How can a small protein cover a greasy surface that has positive charges along its edge? That is the problem at this site on thioredoxin domain-containing protein 9 homolog isoform X2, from Pentapetalae, where nonpolar side chains on helices and strands lie beside arginine-bearing loops. The binder is a helical minibinder of 79 residues. Every structure and outcome here is computed rather than measured.

Target: MENVQQILENQVLTVAKAMEDKIDDEIAALDRLESDDIEVLREKRIKQMKKMAEKRSRWISLGHGDYSEIPSEKEFFSVVKASDRVVCHFYRENWPCKVMDKHLSVLAKQHIETRFVKIQAEKSPFLAEKLKIVVLPTLAVIKNAKVENYLGRRGGKNRVMWRVKEKERGTIFRL

Starting binder: MRNFTKKQKEQIAALQKDVDAFREAAEGYGAEEYDKAEEKATRRWIKKYGVEIVFQLIDLEPEEMVEALEKILRGEPPN

Co-folded model of the target and the binder:
Amino acid sequence: MENVQQILENQVLTVAKAMEDKIDDEIAALDRLESDDIEVLREKRIKQMKKMAEKRSRWISLGHGDYSEIPSEKEFFSVVKASDRVVCHFYRENWPCKVMDKHLSVLAKQHIETRFVKIQAEKSPFLAEKLKIVVLPTLAVIKNAKVENYLGRRGGKNRVMWRVKEKERGTIFRL
Amino acid sequence: MRNFTKKQKEQIAALQKDVDAFREAAEGYGAEEYDKAEEKATRRWIKKYGVEIVFQLIDLEPEEMVEALEKILRGEPPN
């Protein structure tokens, strides 16, 4: 029994040592680089940082970071064309949808690369029919203008945790 | 996850069974019909379990959907 704790402690120390050795090897490799080589690596990092800042700025300009309502189905299609990743909450005025609004408002700030929107199910009859939206809230997870997942409440013993509509992905976005 | 007493967990589990049975019986309803039937059922559940227990379950379902969503957003499977 004492061996189990010692074995676990030794495994943690072994992993930590291996990580330290890898970092040390990387540092030594950097020390061997010529001054011009270090400048090339630095320029690469600066270029990558600028590229990421440009992505973030573009996401913010598209409305990412906010959780907002879209007024109609027309705007839904504009949103999914403009943003590579979208989560759309189909809602009615009911308590579960209000709870979902609270959660999605937080998630929108945490996932700047994803656009979070909501639309009233009554104002999206075409989408509601195509997605067979009956029970609300329903979340559509969209990537590159295609629905990847649906999450919603279902009848019977189905759990609220997932809903599979894999093969309707192209239909929504082939206007 | 909420901190629930043992009695509250038992009541939520019993309510979940009633909700599951309702949803199975309501399979095939249109959205408006489902909403009306769910409203009536919710009033019955409030009488049976009390308003606090019913609202606790309502909060749990969106939380479970959010957990699945977070896995998808990280590139993980939703289940």
């Amino acid at each position: 029994m004492e061996n189990v704790q010692q074995i676990l402690e030794n495994q943690v120390l072994t992993v930590a040592k291996a990580m330290e050795d890898k970092i040390d090897d990387e540092i030594a490799a950097l020390d061997r680089l010529e001054s011009d080589d270090i400048e090339v690596l630095r320029e690469k990092r600066i270029k990558q940082m600028k590229k990421m800042a440009e992505k973030r700025s573009r996401w913010i300009s598209l409305g990412h970071g906010d959780y907002s309502e879209i007024p109609s189905e027309k705007e839904f299609f504009s949103v999914v064309k403009a943003s590579d990743r979208v989560v759309c909450h189909f809602y009615r005025e009911n308590w579960p949808c209000k709870v979902m609004d609270k959660h999605l408002s937080v998630l929108a700030k945490q996932h700047i690369e994803t656009r979070f929107v909501k639309i009233q199910a009554e104002k999206s009859p075409f989408l509601a029919e195509k997605l067979k939206i009956v029970v609300l809230p329903t979340l559509a997870v969209i990537k590159n203008a295609k629905v990847e997942n649906y999450l919603g409440r279902r009848g019977g013993k189905n759990r609220v945790m997932w809903r599979v509509k894999e093969k309707e992905r192209g239909t929504i976005f082939r206007l | 996850m909420r901190n629930f007493t043992k009695k509250q967990k038992e009541q939520i589990a019993a309510l979940q069974k009633d909700v599951d049975a309702f949803r199975e019986a309501a399979e095939g309803y249109g959205a408006e019909e489902y909403d009306k039937a769910e409203e009536k059922a919710t009033r019955r559940w409030i009488k049976k379990y009390g308003v606090e227990i019913v609202f606790q379950l309502i909060d749990l379902e969106p939380e479970e959907m959010v957990e699945a969503l977070e896995k998808i957003l990280r590139g993980e499977p939703p289940n």

Each design makes swaps in the incumbent, the best binder so far, and is compared with it.

Q: Binder residues Glu24 and Glu64 have no steady target contact, while Glu63 grazes target His103. Would you expect Glu24Tyr, Glu63Ser and Glu64Tyr to help engagement?

A: No, they are predicted to hinder it. The pose shifts and Tyr24 rests against target Lys157, but Ser63 still only grazes His103 and Tyr64 finds no partner. Losing acidic groups near a basic site may hurt, though no single swap can be blamed. The starting binder stays.

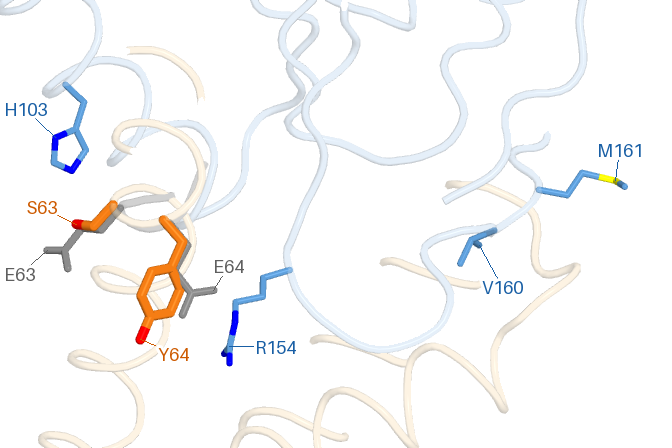
Glu64Tyr and Glu63Ser with target His103, Arg154 and Val160; old side chains are gray, new ones orange and target residues blue. Here and below, any dashes link polar atoms that lie close in one sampled model; the text goes by what most predictions agree on, which may be fewer bonds.

Q: Binder Met65, on helix 3, nestles against target Met100, Pro137, Leu139, Leu151 and Gly152. What's the verdict on Met65Phe?

A: Unfavourable, with far weaker predicted binding, so it is dropped. The complex cannot be modelled reliably. Flexible methionine probably fits this hollow in a way that a rigid ring cannot.

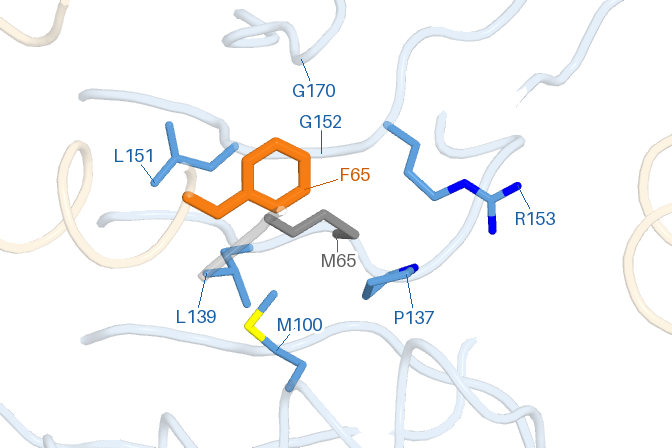
Met65Phe with target Met100, Pro137, Leu139 and Leu151.

Q: Binder Gln16, on helix 1, makes no lasting contact. Is predicted binding increased, decreased or unchanged by Gln16Arg?

A: Increased, and this becomes the incumbent. Arg16 sits near target Arg154, a like charge that hardly explains the gain. The shifted pose may: binder Asp20 forms a salt bridge with Arg154 and binder Arg23 leans on target Arg153, although binder Glu38 loses its bridge to Arg153.

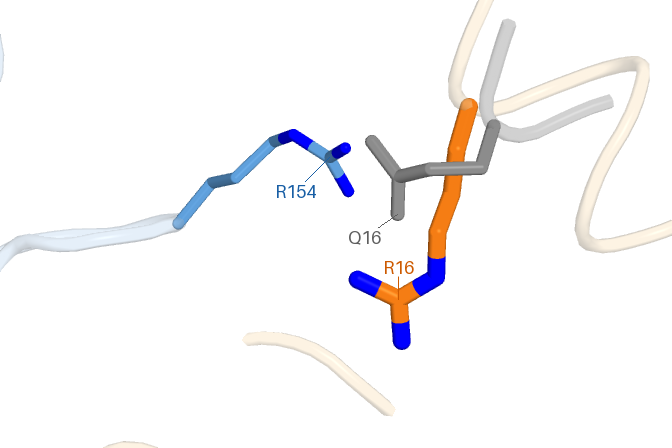
Gln16Arg with target Arg154.

Q: Binder Glu24 has no steady partner, Met65 fills its hollow, and Glu70 lies against target Leu107. Are Glu24Asn, Met65Ala and Glu70Gly together harmful or helpful?

A: Very harmful in the prediction, and they are discarded. In a shifted pose, Asn24 brushes target Gly155 and Gly156, Ala65 scarcely reaches Met100 and Leu151, and Gly70 loses Leu107. An emptied hollow is a plausible cause, but glycine may also loosen helix 3.

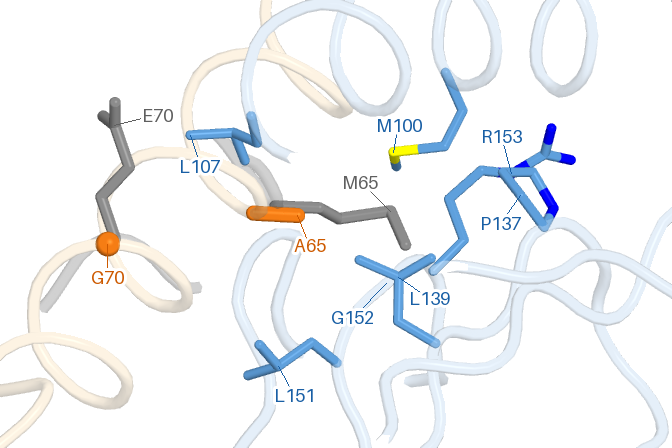
Met65Ala and Glu70Gly with target Met100, Leu107, Leu139 and Leu151.

Q: Binder Asp35 forms a salt bridge with target Arg92, Glu70 touches Leu107, and Leu73 touches His111. Would you expect Asp35Phe, Glu70Ala and Leu73Glu to help engagement?

A: No, they are expected to hinder it greatly, and the incumbent stands. No dependable pose emerges. Removing a charge pair, trimming a packing side chain and putting an acid near nonpolar surface could each contribute.

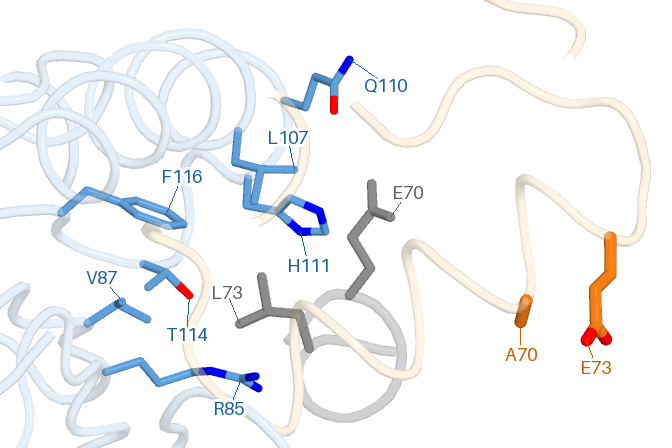
Leu73Glu and Glu70Ala, laid onto the earlier design's pose, with target Leu107, Gln110 and His111.

Q: On binder helix 3, Asp59 hydrogen-bonds to target Trp95, Pro62 meets Pro96 and Val99, and Ala68 meets Leu151. What's the verdict on Asp59Glu, Pro62Ile and Ala68Arg?

A: Favourable: predicted binding improves greatly, and the new incumbent carries all three. Glu59 lies against Val99. Ile62 keeps proline's partners and adds target Met100, Pro137 and Arg153. Arg68 retains Leu151 and hydrogen-bonds to the Gly152 backbone. The pose shifts, bringing binder Tyr34 onto target Val134 and Val135 while breaking the bridge from Asp20 to Arg154. Fuller nonpolar coverage and a more regular helix are likely reasons, but the swaps share the credit.

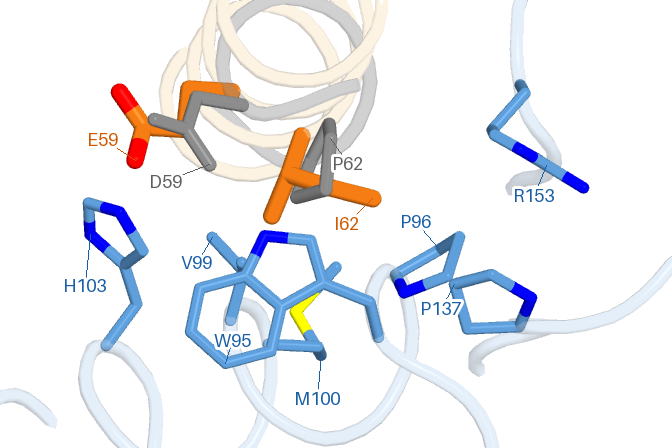
Pro62Ile and Asp59Glu with target Trp95, Pro96, Val99, Met100 and Pro137.

Q: Binder Phe55 rests on target Trp95. Classify the effect of Phe55Lys on predicted binding as increased, decreased or unchanged.

A: Essentially unchanged, so Phe55 stays. Lysine also lies against Trp95, its hydrocarbon stem presumably standing in for the ring.

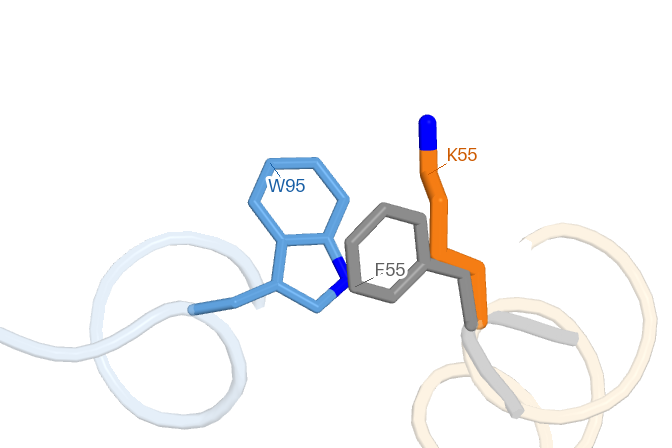
Phe55Lys with target Trp95.

Q: Binder Arg68 touches target Leu151 and hydrogen-bonds to the Gly152 backbone. Is Arg68Asp harmful or helpful to the complex?

A: Neither; it is computed as roughly neutral, and Arg68 remains. Aspartate keeps the Leu151 contact without the hydrogen bond. That bond and the positive charge therefore seem dispensable, which points toward positions 59 and 62 for the earlier gain.

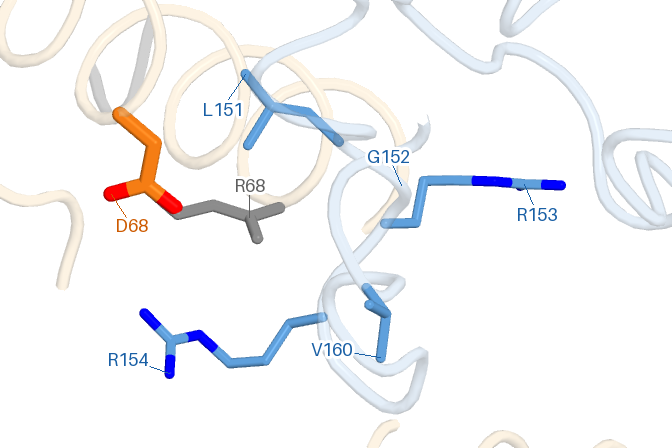
Arg68Asp with target Leu151, Gly152, Arg153 and Arg154.

Q: Pro78, in the binder's tail, has no regular partner. Would you expect Pro78Phe to help engagement?

A: No, predicted engagement seems unaffected, and the swap is left behind. Phe78 meets target Glu113, while binder Glu76 and Asn79 gain backbone hydrogen bonds with target Arg85 and Lys55, respectively. Contacts from a presumably mobile tail may be worth little.

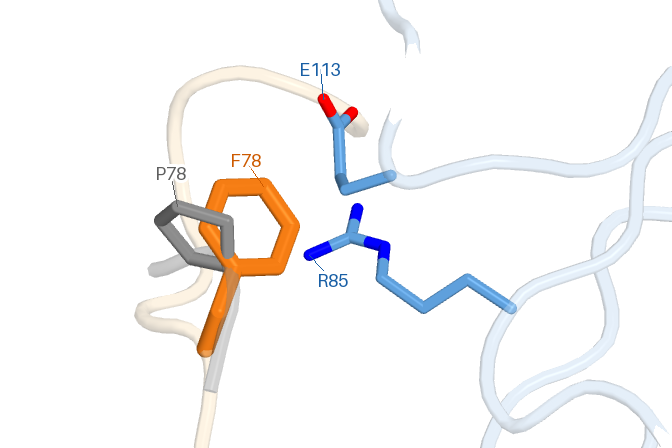
Pro78Phe with target Arg85 and Glu113.

Q: Glu76, also in the binder's tail, makes no steady contact. What's the verdict on Glu76Ala?

A: Neutral. Predicted binding is about the same, and the incumbent holds. Ala76 skims target Arg85, and binder Glu59 slips off Val99. Neither contact appears to matter much.

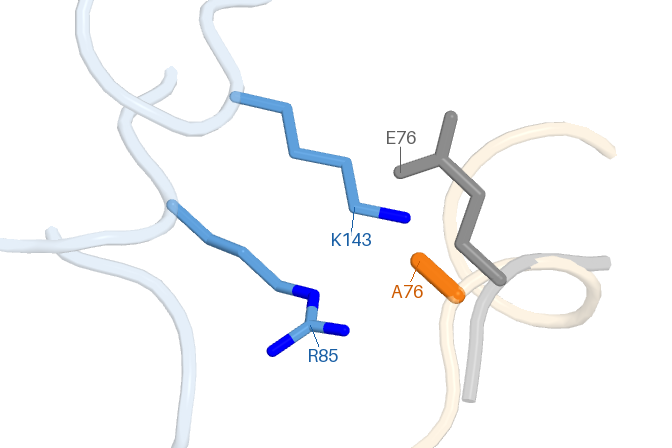
Glu76Ala with target Arg85 and Lys143.

Q: Return to binder Phe55, lying on target Trp95. Is predicted binding increased, decreased or unchanged by Phe55Met?

A: About unchanged, and phenylalanine is kept. Methionine covers Trp95 too. Together with the lysine result, this suggests that a long hydrocarbon stretch serves as well as an aromatic ring.

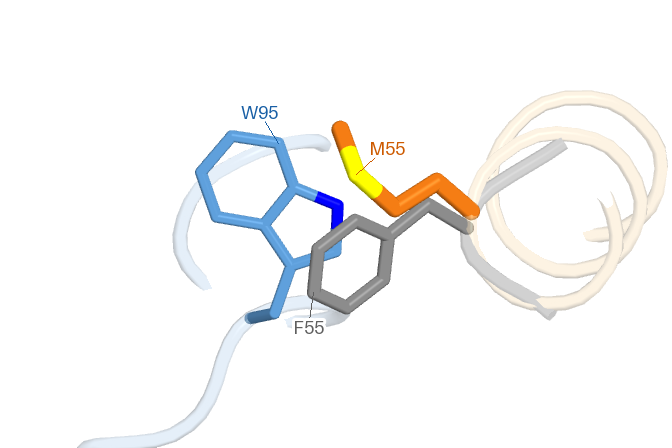
Phe55Met with target Trp95.

Q: Binder Asp20 brushes target Arg154, Gly155 and Gly156, Glu38 again has its salt bridge with Arg153, and Glu64 grazes Arg154. Are Asp20Asn, Glu38Phe and Glu64Asp harmful or helpful?

A: Harmful to the modelled complex, so they are set aside. Asn20 hydrogen-bonds to the Gly156 backbone, Phe38 lies on Arg153 without pairing its charge, and Asp64 forms a salt bridge with Arg154. Binder Arg68 now sits near that like-charged arginine. A less acidic surface facing this loop may outweigh the new bonds, though the swaps cannot be separated.

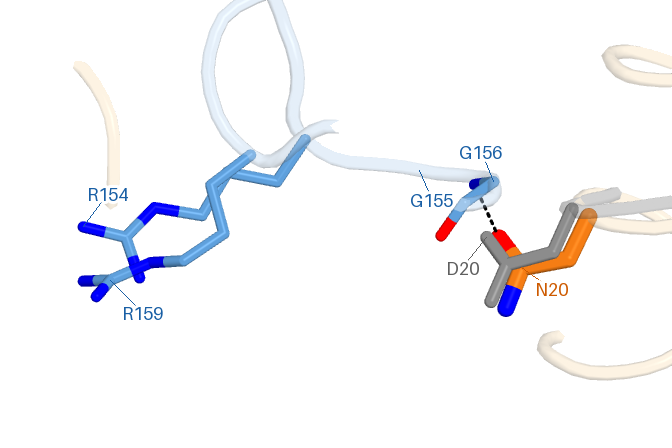
Asp20Asn with target Arg154, Gly155, Gly156 and Arg159.

Q: Binder Glu24 just reaches target Arg159, Leu73 rests on His111, and Pro77 has no steady partner. Would you expect Glu24Trp, Leu73Thr and Pro77Trp to help engagement?

A: No, engagement is predicted to stay about level, and none is adopted. Trp24 covers target Gly156 and Lys157, and Trp77 meets His111, Glu113 and Phe116. Thr73 leaves His111 and only skims Val141. Gains at the edges may offset that loss, or all may be minor.

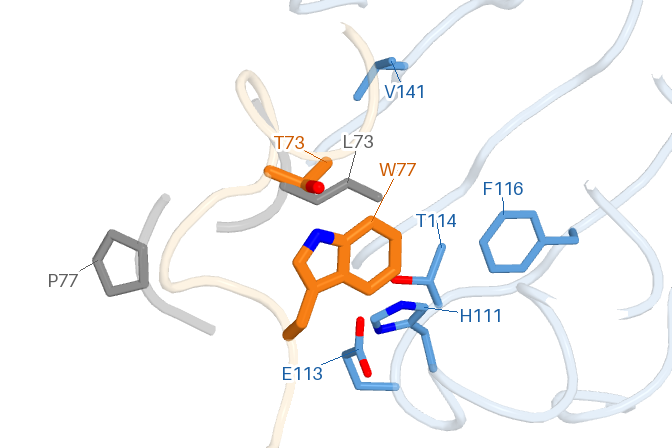
Pro77Trp and Leu73Thr, with the old binder laid onto the new pose, beside target His111, Glu113, Phe116 and Val141.

Q: Binder Asp20 lightly touches target Arg154, Gly155 and Gly156. What's the verdict on Asp20Ser alone?

A: Neutral, with similar predicted binding, so Asp20 stays. Ser20 makes no lasting contact, binder Val51 gains Trp95, and Glu59 leaves Val99. The charge at 20 seems expendable, which turns suspicion for the earlier loss toward Glu38Phe or Glu64Asp.

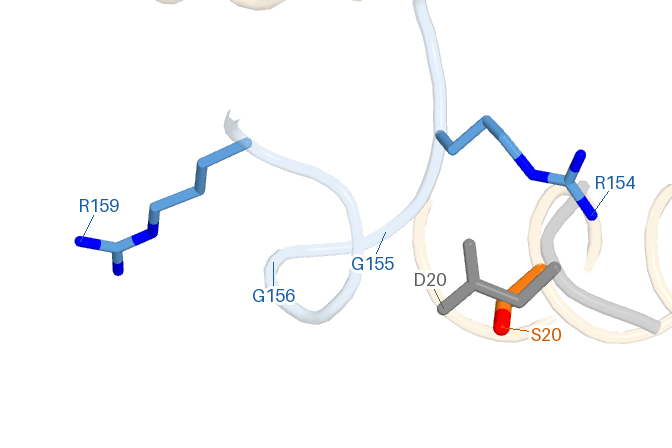
Asp20Ser with target Arg154, Gly155, Gly156 and Arg159.

Q: In the incumbent, binder Val51 on helix 3 has no steady contact. Is predicted binding increased, decreased or unchanged by Val51Ile?

A: Roughly unchanged, and valine stays. Isoleucine finds no partner either, so its extra carbon probably buries nothing against the target.

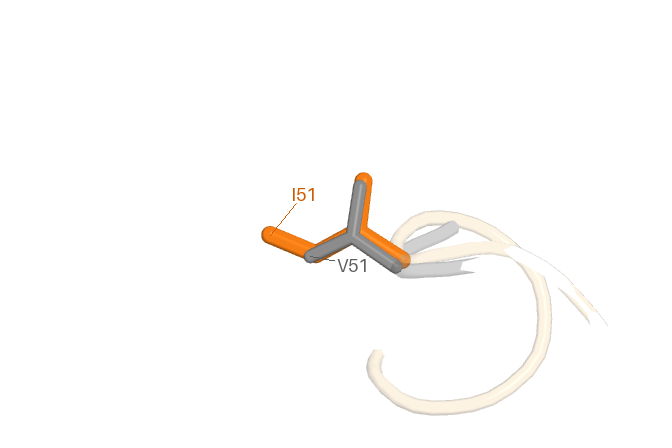
Val51Ile, with no target residue close enough to draw.

The best design overall carries Gln16Arg, Asp59Glu, Pro62Ile and Ala68Arg. It is predicted to bind far better than the start, with a confidently modelled interface.

Final binder: MRNFTKKQKEQIAALRKDVDAFREAAEGYGAEEYDKAEEKATRRWIKKYGVEIVFQLIELEIEEMVERLEKILRGEPPN

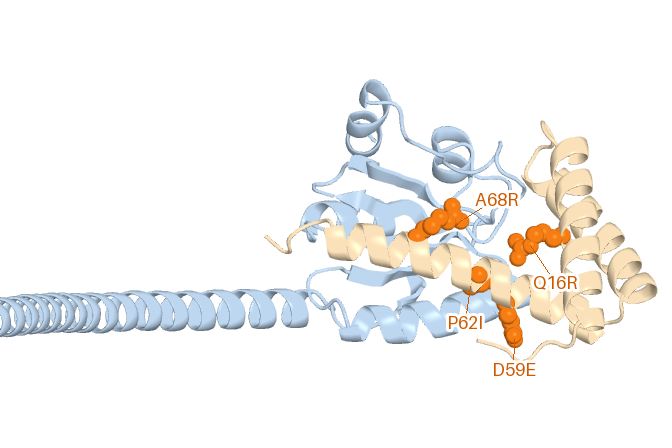
The final complex, target pale blue and binder pale orange, with side chains that differ from the start as orange spheres.

The predictions favour a nonpolar face on binder helix 3. Met65 fills the hollow around target Met100, Pro137, Leu139 and Leu151, and Ile62 extends the cover to Pro96 and Val99. Ile58, Val66, Leu69 and Ile72 complete this face, though none is varied. At the rim, the favoured design places binder Tyr34 on target Val134 and Val135, and pairs acids with target arginines: Asp35 with Arg92, and Glu38 and Glu61 with Arg153. Binder Arg16 helps in the models for unclear reasons, while positions 20, 51, 55, 68, 76 and 78 tolerate the swaps tried.

The predictions argue most clearly against a rigid ring at 65. Shrinking 65 or 70, removing the acids at 35 or 38, and putting an acid at 73 also look risky, although each is seen only alongside other swaps. Extra aromatic contacts from the tail bring no predicted gain.